# Reshaping an antibody interface against MntR

The starting design is an antibody Fv set against a largely helical surface of the bacterial transcriptional regulator MntR. All structures and binding effects here are computed, not measured.

Target: MPDSLSASKQDYLETILDFSQETGVARSVDIARTLGVSRASVNKSLGALRDSGLVEHEHYGNIRLTTVGLKMARAVRARHNALKMFLTEILGVDEETAEHDACRMEHAISRTTAQKLEEYLASLKK

Starting design: VH: EVQLVESGGGLVQPGRSLRLSCTTSGFAFSFAHMSWFRQAPGKGLEWVGFILNKKMGYTAEYAAFVKGRFTISRDDSRSIAYLQMTSLKPEDTAVYYCSRHPLYNPQGDYWGQGTLVTVSS VL: DILMTQTPLSLSVTPGQPASISCKSSQSLLNVLGTTALYWYLQKPGQSPQLLIYEASNRASGVPERFSGSGSGTDFTLKIRRVEAEDVGVYYCMQTVQAQRTFGQGTKVEIK

Structure prediction before any mutation:
Amino acid sequence: MPDSLSASKQDYLETILDFSQETGVARSVDIARTLGVSRASVNKSLGALRDSGLVEHEHYGNIRLTTVGLKMARAVRARHNALKMFLTEILGVDEETAEHDACRMEHAISRTTAQKLEEYLASLKK
Amino acid sequence: EVQLVESGGGLVQPGRSLRLSCTTSGFAFSFAHMSWFRQAPGKGLEWVGFILNKKMGYTAEYAAFVKGRFTISRDDSRSIAYLQMTSLKPEDTAVYYCSRHPLYNPQGDYWGQGTLVTVSS
Amino acid sequence: DILMTQTPLSLSVTPGQPASISCKSSQSLLNVLGTTALYWYLQKPGQSPQLLIYEASNRASGVPERFSGSGSGTDFTLKIRRVEAEDVGVYYCMQTVQAQRTFGQGTKVEIK
């Protein structure tokens, strides 16, 4: 599921999720600024994501995650959260370092490894 | 251990400017979003604005009644959020609170103790 | 902007009795992510606000089980099963569906 989508497209989904959560809307200018890419590149990638059924365009140029797109974006976020929890709670890494490391590690581990990590962390809580 | 402390409040004449600081510790400030709220004496809470983290381009949004007069900024190296207020009016008299919005936690789970701004002749 | 209306604005409760506070919004608080962006805060006398309930029904860390939130769409309720002396203060609902956050007017809860 998340592993079948390119890392670049996963970053788009995560960015759309973040702006949708924080401001209620996701716009191509915000995505371009956040990802450091041209507006043309954003438009092309959004087109591919729409064709894959992961996003839709709303009125006024707003971008929305579909049900499938939302599930994929949340899976990427869950992987990040599990890594950060492991680094802070198990290894005692400070919050800022753990955030930086988790962001990089989430590209390097498989879905299977992330799932096992989530299960391990859940087993430590009552 | 999470702490937020507002400072910079005081008595100021209408039309003048004032900068509030929100000094934080105990969490990863650079990844959190930060919000400002206010409460006039004897009145309810009002949202003033927020500033998002660096990853989201430091995007800021403001309540209509302060837009154009107030600016929110942040210094991630010092873990401080700022509220720059200009063209102050008596209606801006309030206790001003900063609050954190961590990346993975509920909005407003920690608030500062507030700083009073009084705008009066 | 989304208008948030709380009722009642003031509530006197005998200790040990239940309390219920309504929050109604001028439009749905279901955000584009499928979550209900409704929050409840308590401001005790002389204190800063504290988070009680997030996303309509989830208790924040350290909040006693006597507090519960419910509702969807435009109608929301905060309930205190058995009010204690420490529960006095002003209760606020807030929405985050839009960047423009808005609060209800507040409900002052007092002990008889």

The prefixes H: and L: mark the antibody's heavy and light chains, each numbered sequentially; unprefixed residues belong to MntR. Both chains converge on E22 and T23. Around them, H:F31 rests on E96, E99 and H100, H:M56 covers D18 and F19, and L:L33 lies against L17, S20 and Q21. This design is the first incumbent, the running best on which changes are made.

## 1. H:M56R, H:Y104S, L:A99Q

H:M56 touches D18, F19 and E22; H:Y104 lies along R77, H80, N81 and K84; L:A99 shares a backbone hydrogen bond with T23.

Predicted affinity is lower. Arginine gains a salt bridge to D18, but losing the tyrosine's packing and the T23 bond probably costs more.

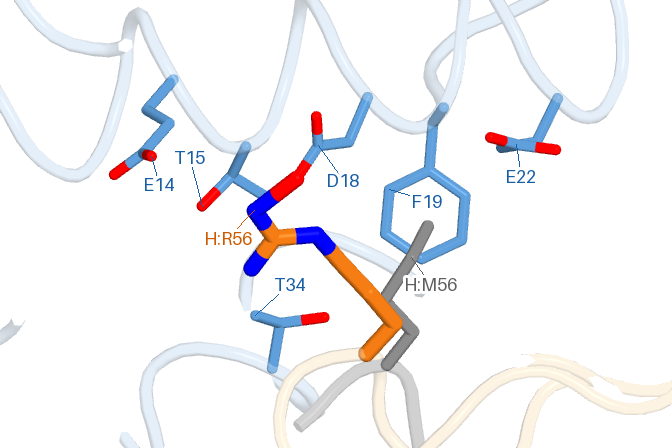
H:M56R near D18, F19 and T34, with the old side chain gray, the new orange and target residues blue. In every panel, a dashed line is a polar contact in that particular model; the description keeps to bonds found in a majority of the models.

## 2. H:F31K, H:M56V, L:R101Y

H:F31 meets E96, E99 and H100, H:M56 covers D18, F19 and E22, and L:R101 hydrogen-bonds to the E22 backbone.

The calculation strongly disfavors this design. No reliable binding arrangement emerges, so contacts cannot explain why.

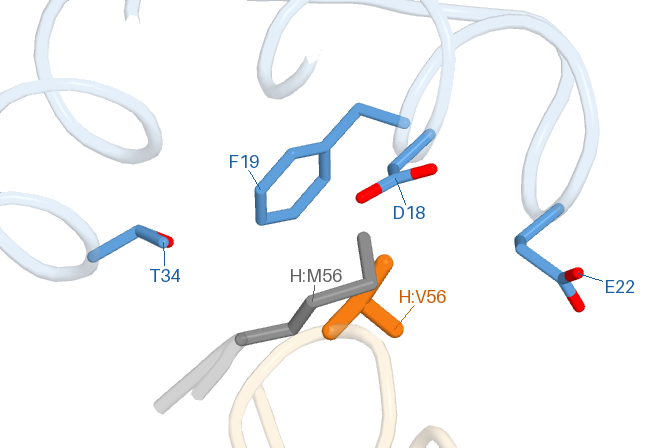
H:M56V near D18, F19 and E22.

## 3. H:L52P, H:G57S, L:L33F

H:L52 touches E22 and H:G57 grazes R33. L:L33 nestles against L17, S20 and Q21, its backbone bonding to R74.

Predicted affinity is far lower, and the antibody's placement is uncertain. Proline might distort its loop, or phenylalanine crowd the helix.

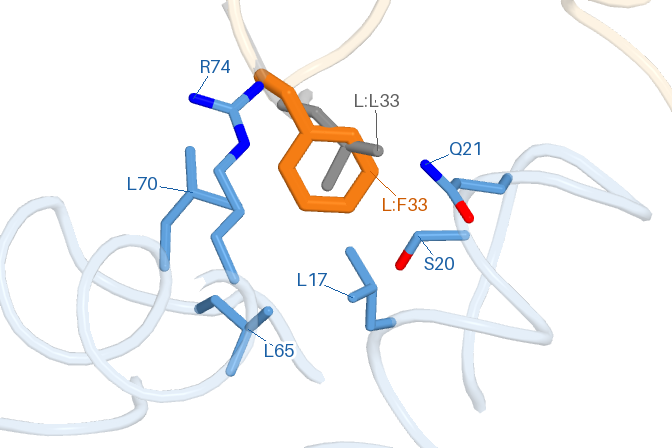
L:L33F near L17, S20, Q21 and R74.

## 4. H:L103M, H:N105E

In the third heavy-chain loop, H:L103 brushes E99 and H:N105 has no lasting contact.

The pair is predicted to be helpful and enters the incumbent. Methionine settles against D18 while glutamate finds no steady partner, suggesting a benefit from methionine's flexible reach, though neither change is tested alone.

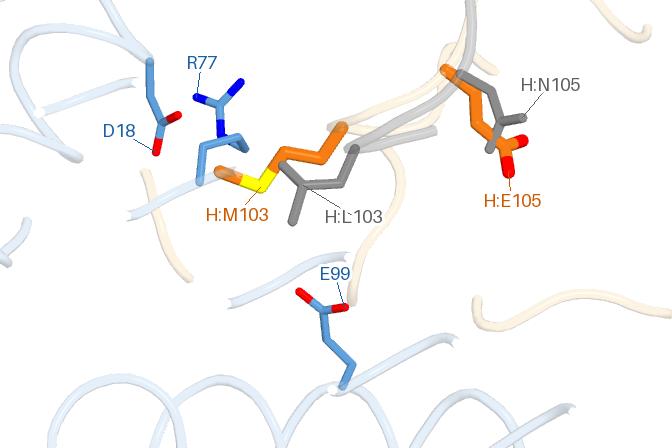
H:L103M and H:N105E with D18, R77 and E99.

## 5. H:H33Y, H:K55N, H:M56Y

H:H33 touches E22, H:K55 now forms a salt bridge with E14, and H:M56 covers D18, F19 and E22.

This design is strongly disfavored by the calculation. H:Y56 hydrogen-bonds to D18, but the E14 bridge and H:M103's packing disappear, plausibly outweighing that gain.

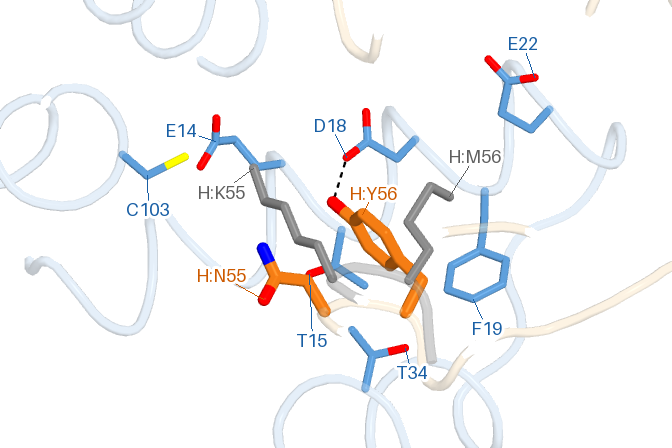
H:M56Y and H:K55N near E14, D18 and F19.

## 6. H:L52Q, H:K55L, H:G57Y

In the second heavy-chain loop, H:L52 touches E22, H:K55 pairs with E14, and H:G57 skims R33 and T34.

Predicted affinity is much lower, with no dependable model of the complex. Removing the charge or replacing flexible glycine may be responsible.

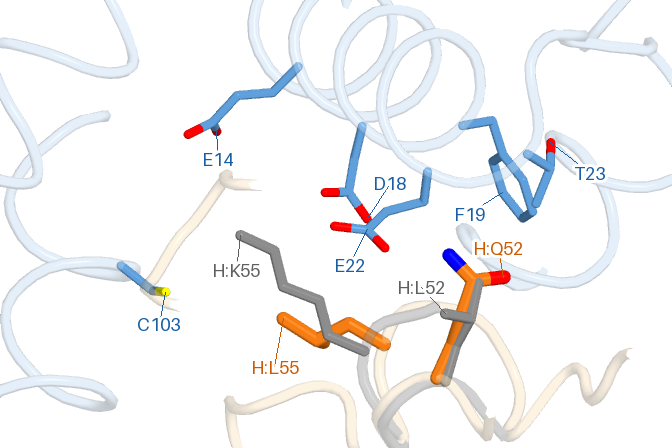
H:K55L and H:L52Q near E14, D18 and E22.

## 7. H:F31H, L:A99R

H:F31 rests on E96, E99 and H100, while L:A99 holds T23.

The changes are predicted to be harmful. Histidine keeps only E99, and H:M103 leaves D18. Arginine retains T23 and pairs with D30 but approaches positive R27. Reduced packing and repulsion may both contribute.

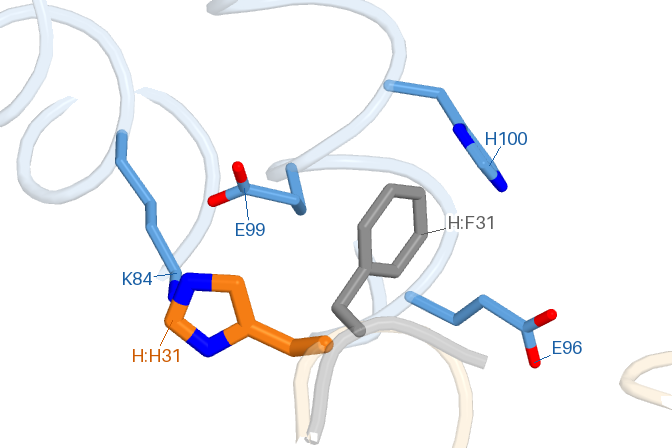
H:F31H near E96, E99 and H100.

## 8. H:F31Y, H:M103P, L:V97L

H:F31 occupies that same patch, H:M103 touches D18, and L:V97 grazes G24.

Predicted affinity is about the same, so the incumbent stays. Tyrosine's new bond to the E96 backbone may offset lost packing at H100 and D18.

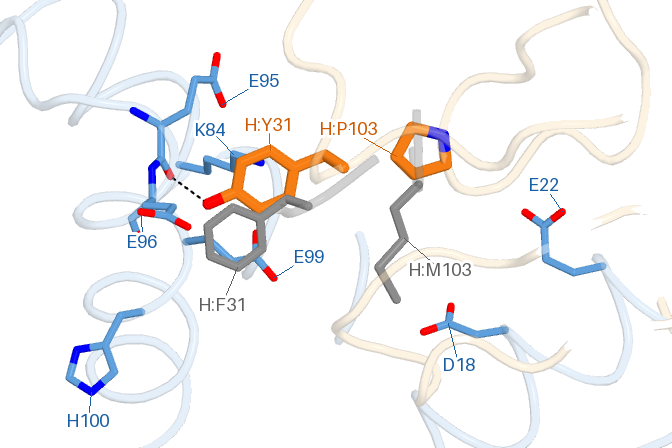
H:F31Y and H:M103P with D18, E22, E96 and E99.

## 9. L:V32Y, L:V97L, L:Q100L

L:V32 now only brushes S20, G24 and R64. L:V97 grazes G24, and L:Q100 has no steady partner.

The calculation favors this design, which becomes the incumbent. Tyrosine lies against S20, R64 and L65, hydrogen-bonding to S20 and the L65 backbone. It probably drives the gain, since both leucines remain peripheral. H:F31 and H:L52 lose some packing.

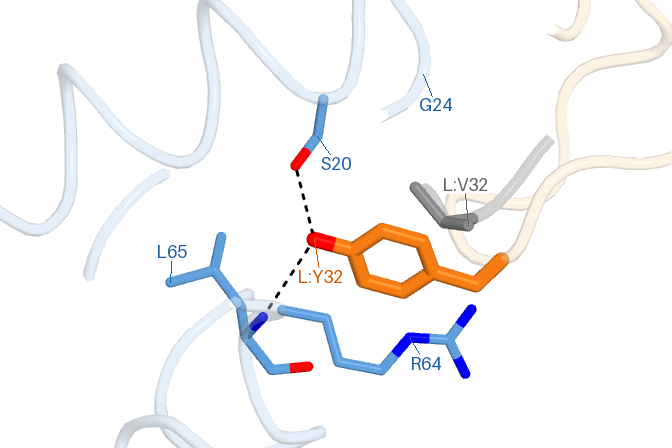
L:V32Y near S20, R64 and L65.

## 10. H:H33N, H:P102H, H:M103P

H:H33 touches E22, H:P102 has no lasting contact, and H:M103 meets D18.

Predicted affinity is higher, and all three changes carry forward. Asparagine hydrogen-bonds to E22 and histidine to E99; proline rests on E22, its backbone bonding to Q21. H:S30 also bonds to E96. Hydrogen-bond donors likely suit this acidic surface. H:M103P brought no net gain in design 8, so any benefit may depend on its neighbors.

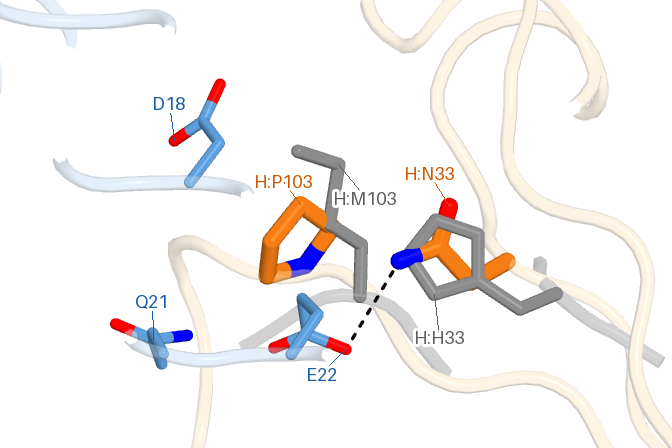
H:M103P and H:H33N near D18, Q21 and E22.

## 11. H:Y104R, H:E105L, L:Y32D

H:Y104 bonds to E14 and lies on R77 and H80. H:E105 now pairs with K84, close to negative E99. L:Y32 spans S20, R64 and L65.

This combination is disfavored by the calculation. Arginine makes only a backbone bond to Q21, leucine loses the salt bridge, and aspartate keeps only R64. Losing both aromatic rings probably matters.

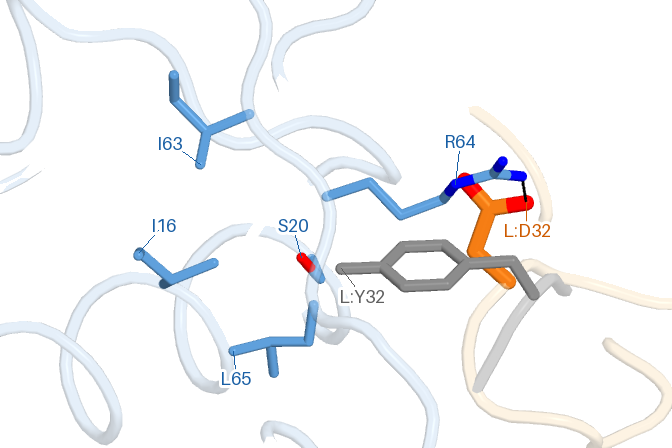
L:Y32D near S20, R64 and L65.

## 12. H:P103A, L:Y32W, L:L97D

H:P103 engages Q21 and E22, L:Y32 bonds to S20 and L65, and L:L97 skims T23 and G24.

The set is predicted to be very harmful. Tryptophan preserves packing but not tyrosine's hydrogen bonds. Alanine loses Q21, and neighboring bonds to E99 and E14 vanish, suggesting that proline organizes the loop.

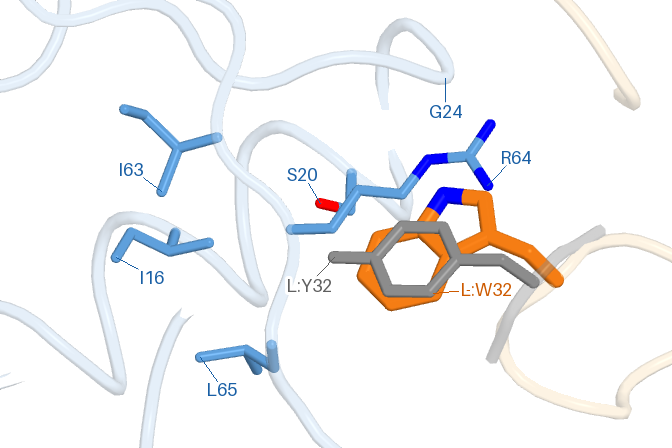
L:Y32W near S20, R64 and L65.

## 13. H:F31Y, H:K54E, H:G108K

H:F31 now touches E99, H100 and C103; H:K54 and H:G108 lack steady contacts.

Predicted affinity barely moves, and the incumbent stands. Tyrosine adds a bond to H100, perhaps balanced by the loss of H:S30's bond to E96.

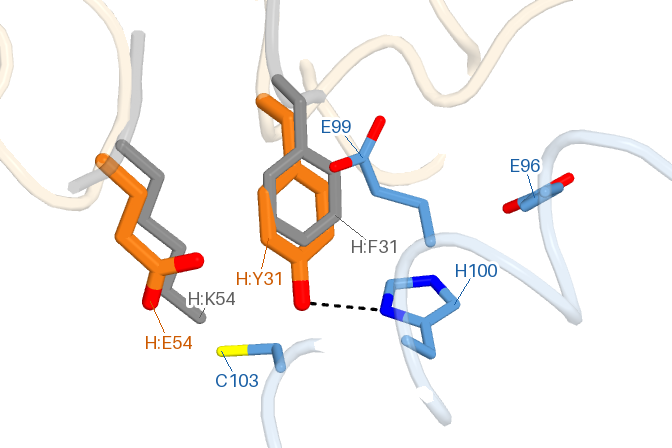
H:F31Y and H:K54E with E99, H100 and C103.

## 14. H:F31Y, H:G108K, H:D109Q

Of these residues, only H:F31 consistently meets MntR, at E99, H100 and C103.

The changes are predicted to be harmless but offer no advantage and are not kept. The H100 bond again replaces the E96 bond, and a new backbone bond from H:P103 to R77 brings no evident benefit.

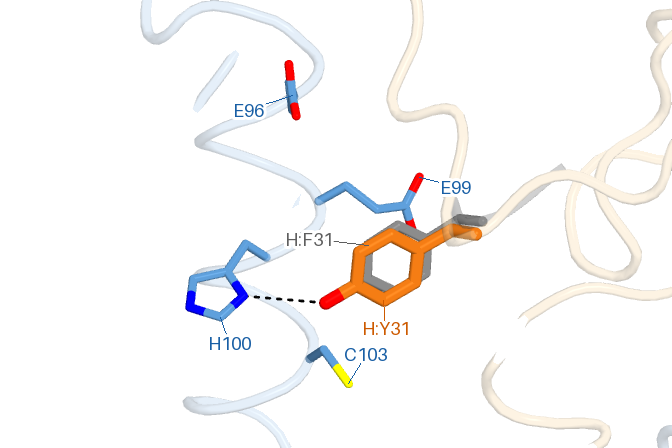
H:F31Y near E96, E99, H100 and C103.

## 15. H:F31Y, H:K54E, L:Q98T

H:F31 sits as before, H:K54 has no steady partner, and L:Q98 grazes T23.

The calculation is indifferent, leaving the incumbent in place. Threonine remains marginal, and the same exchange of hydrogen bonds appears to cancel out.

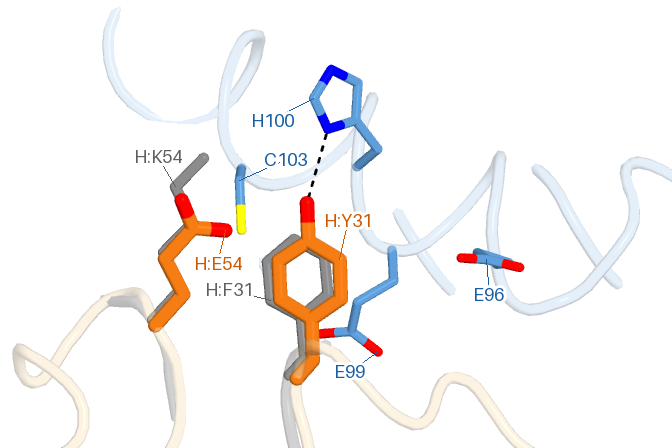
H:F31Y and H:K54E with E96, E99 and H100.

## 16. H:N33G, L:R101K

H:N33 hydrogen-bonds to E22, while L:R101 holds both its backbone and its carboxylate.

Predicted affinity is lower. Glycine loses contact, lysine keeps only the backbone bond, and H:P103 releases Q21 and E22. Positive charge alone seems insufficient to preserve this network.

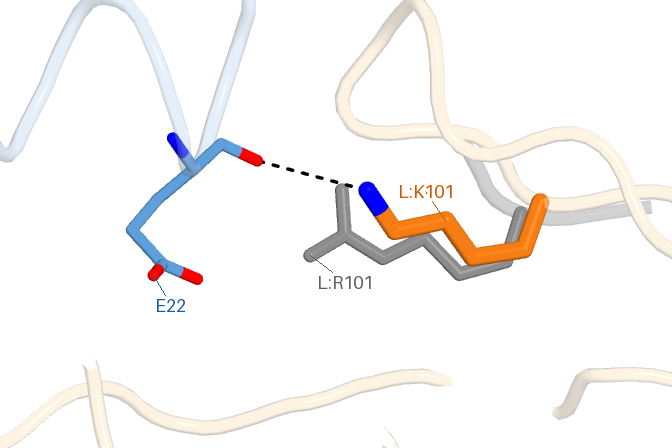
L:R101K beside E22.

## What MntR wants from a binder

Design 10 is the best overall, with far higher predicted affinity than the start and a confidently modelled interface. It carries H:H33N, H:P102H, H:L103P, H:N105E, L:V32Y, L:V97L and L:Q100L.

Final design: VH: EVQLVESGGGLVQPGRSLRLSCTTSGFAFSFANMSWFRQAPGKGLEWVGFILNKKMGYTAEYAAFVKGRFTISRDDSRSIAYLQMTSLKPEDTAVYYCSRHHPYEPQGDYWGQGTLVTVSS VL: DILMTQTPLSLSVTPGQPASISCKSSQSLLNYLGTTALYWYLQKPGQSPQLLIYEASNRASGVPERFSGSGSGTDFTLKIRRVEAEDVGVYYCMQTLQALRTFGQGTKVEIK

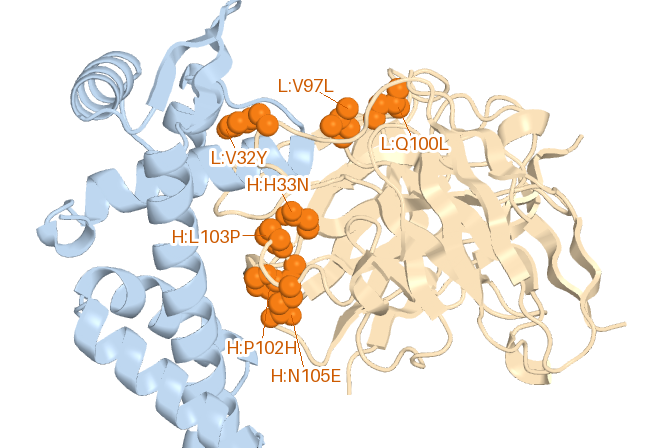
The final complex, with MntR pale blue, the antibody pale orange and changed side chains as orange spheres.

Because changes came in groups, individual preferences are inferences. The predictions favor hydrogen-bond donors at MntR's acidic residues: H:N33, H:H101 and L:R101 around E22, H:H102 at E99, and positive H:K55 at E14. H:P103 appears to brace its loop, while H:E105 meets K84 and L:A99 pairs with the T23 backbone.

They also favor tyrosines that both pack and hydrogen-bond, at L:Y32 and H:Y104, with nonpolar H:M56 and L:L33 against the helix spanning L17 to E22. Phenylalanine and tyrosine serve about equally at H:31.

The predictions disfavor combinations that strip these aromatic contacts, loosen the hold on E22, or replace the contacting residues of the second heavy-chain loop. A new salt bridge or hydrogen bond should always be weighed against the contacts it displaces.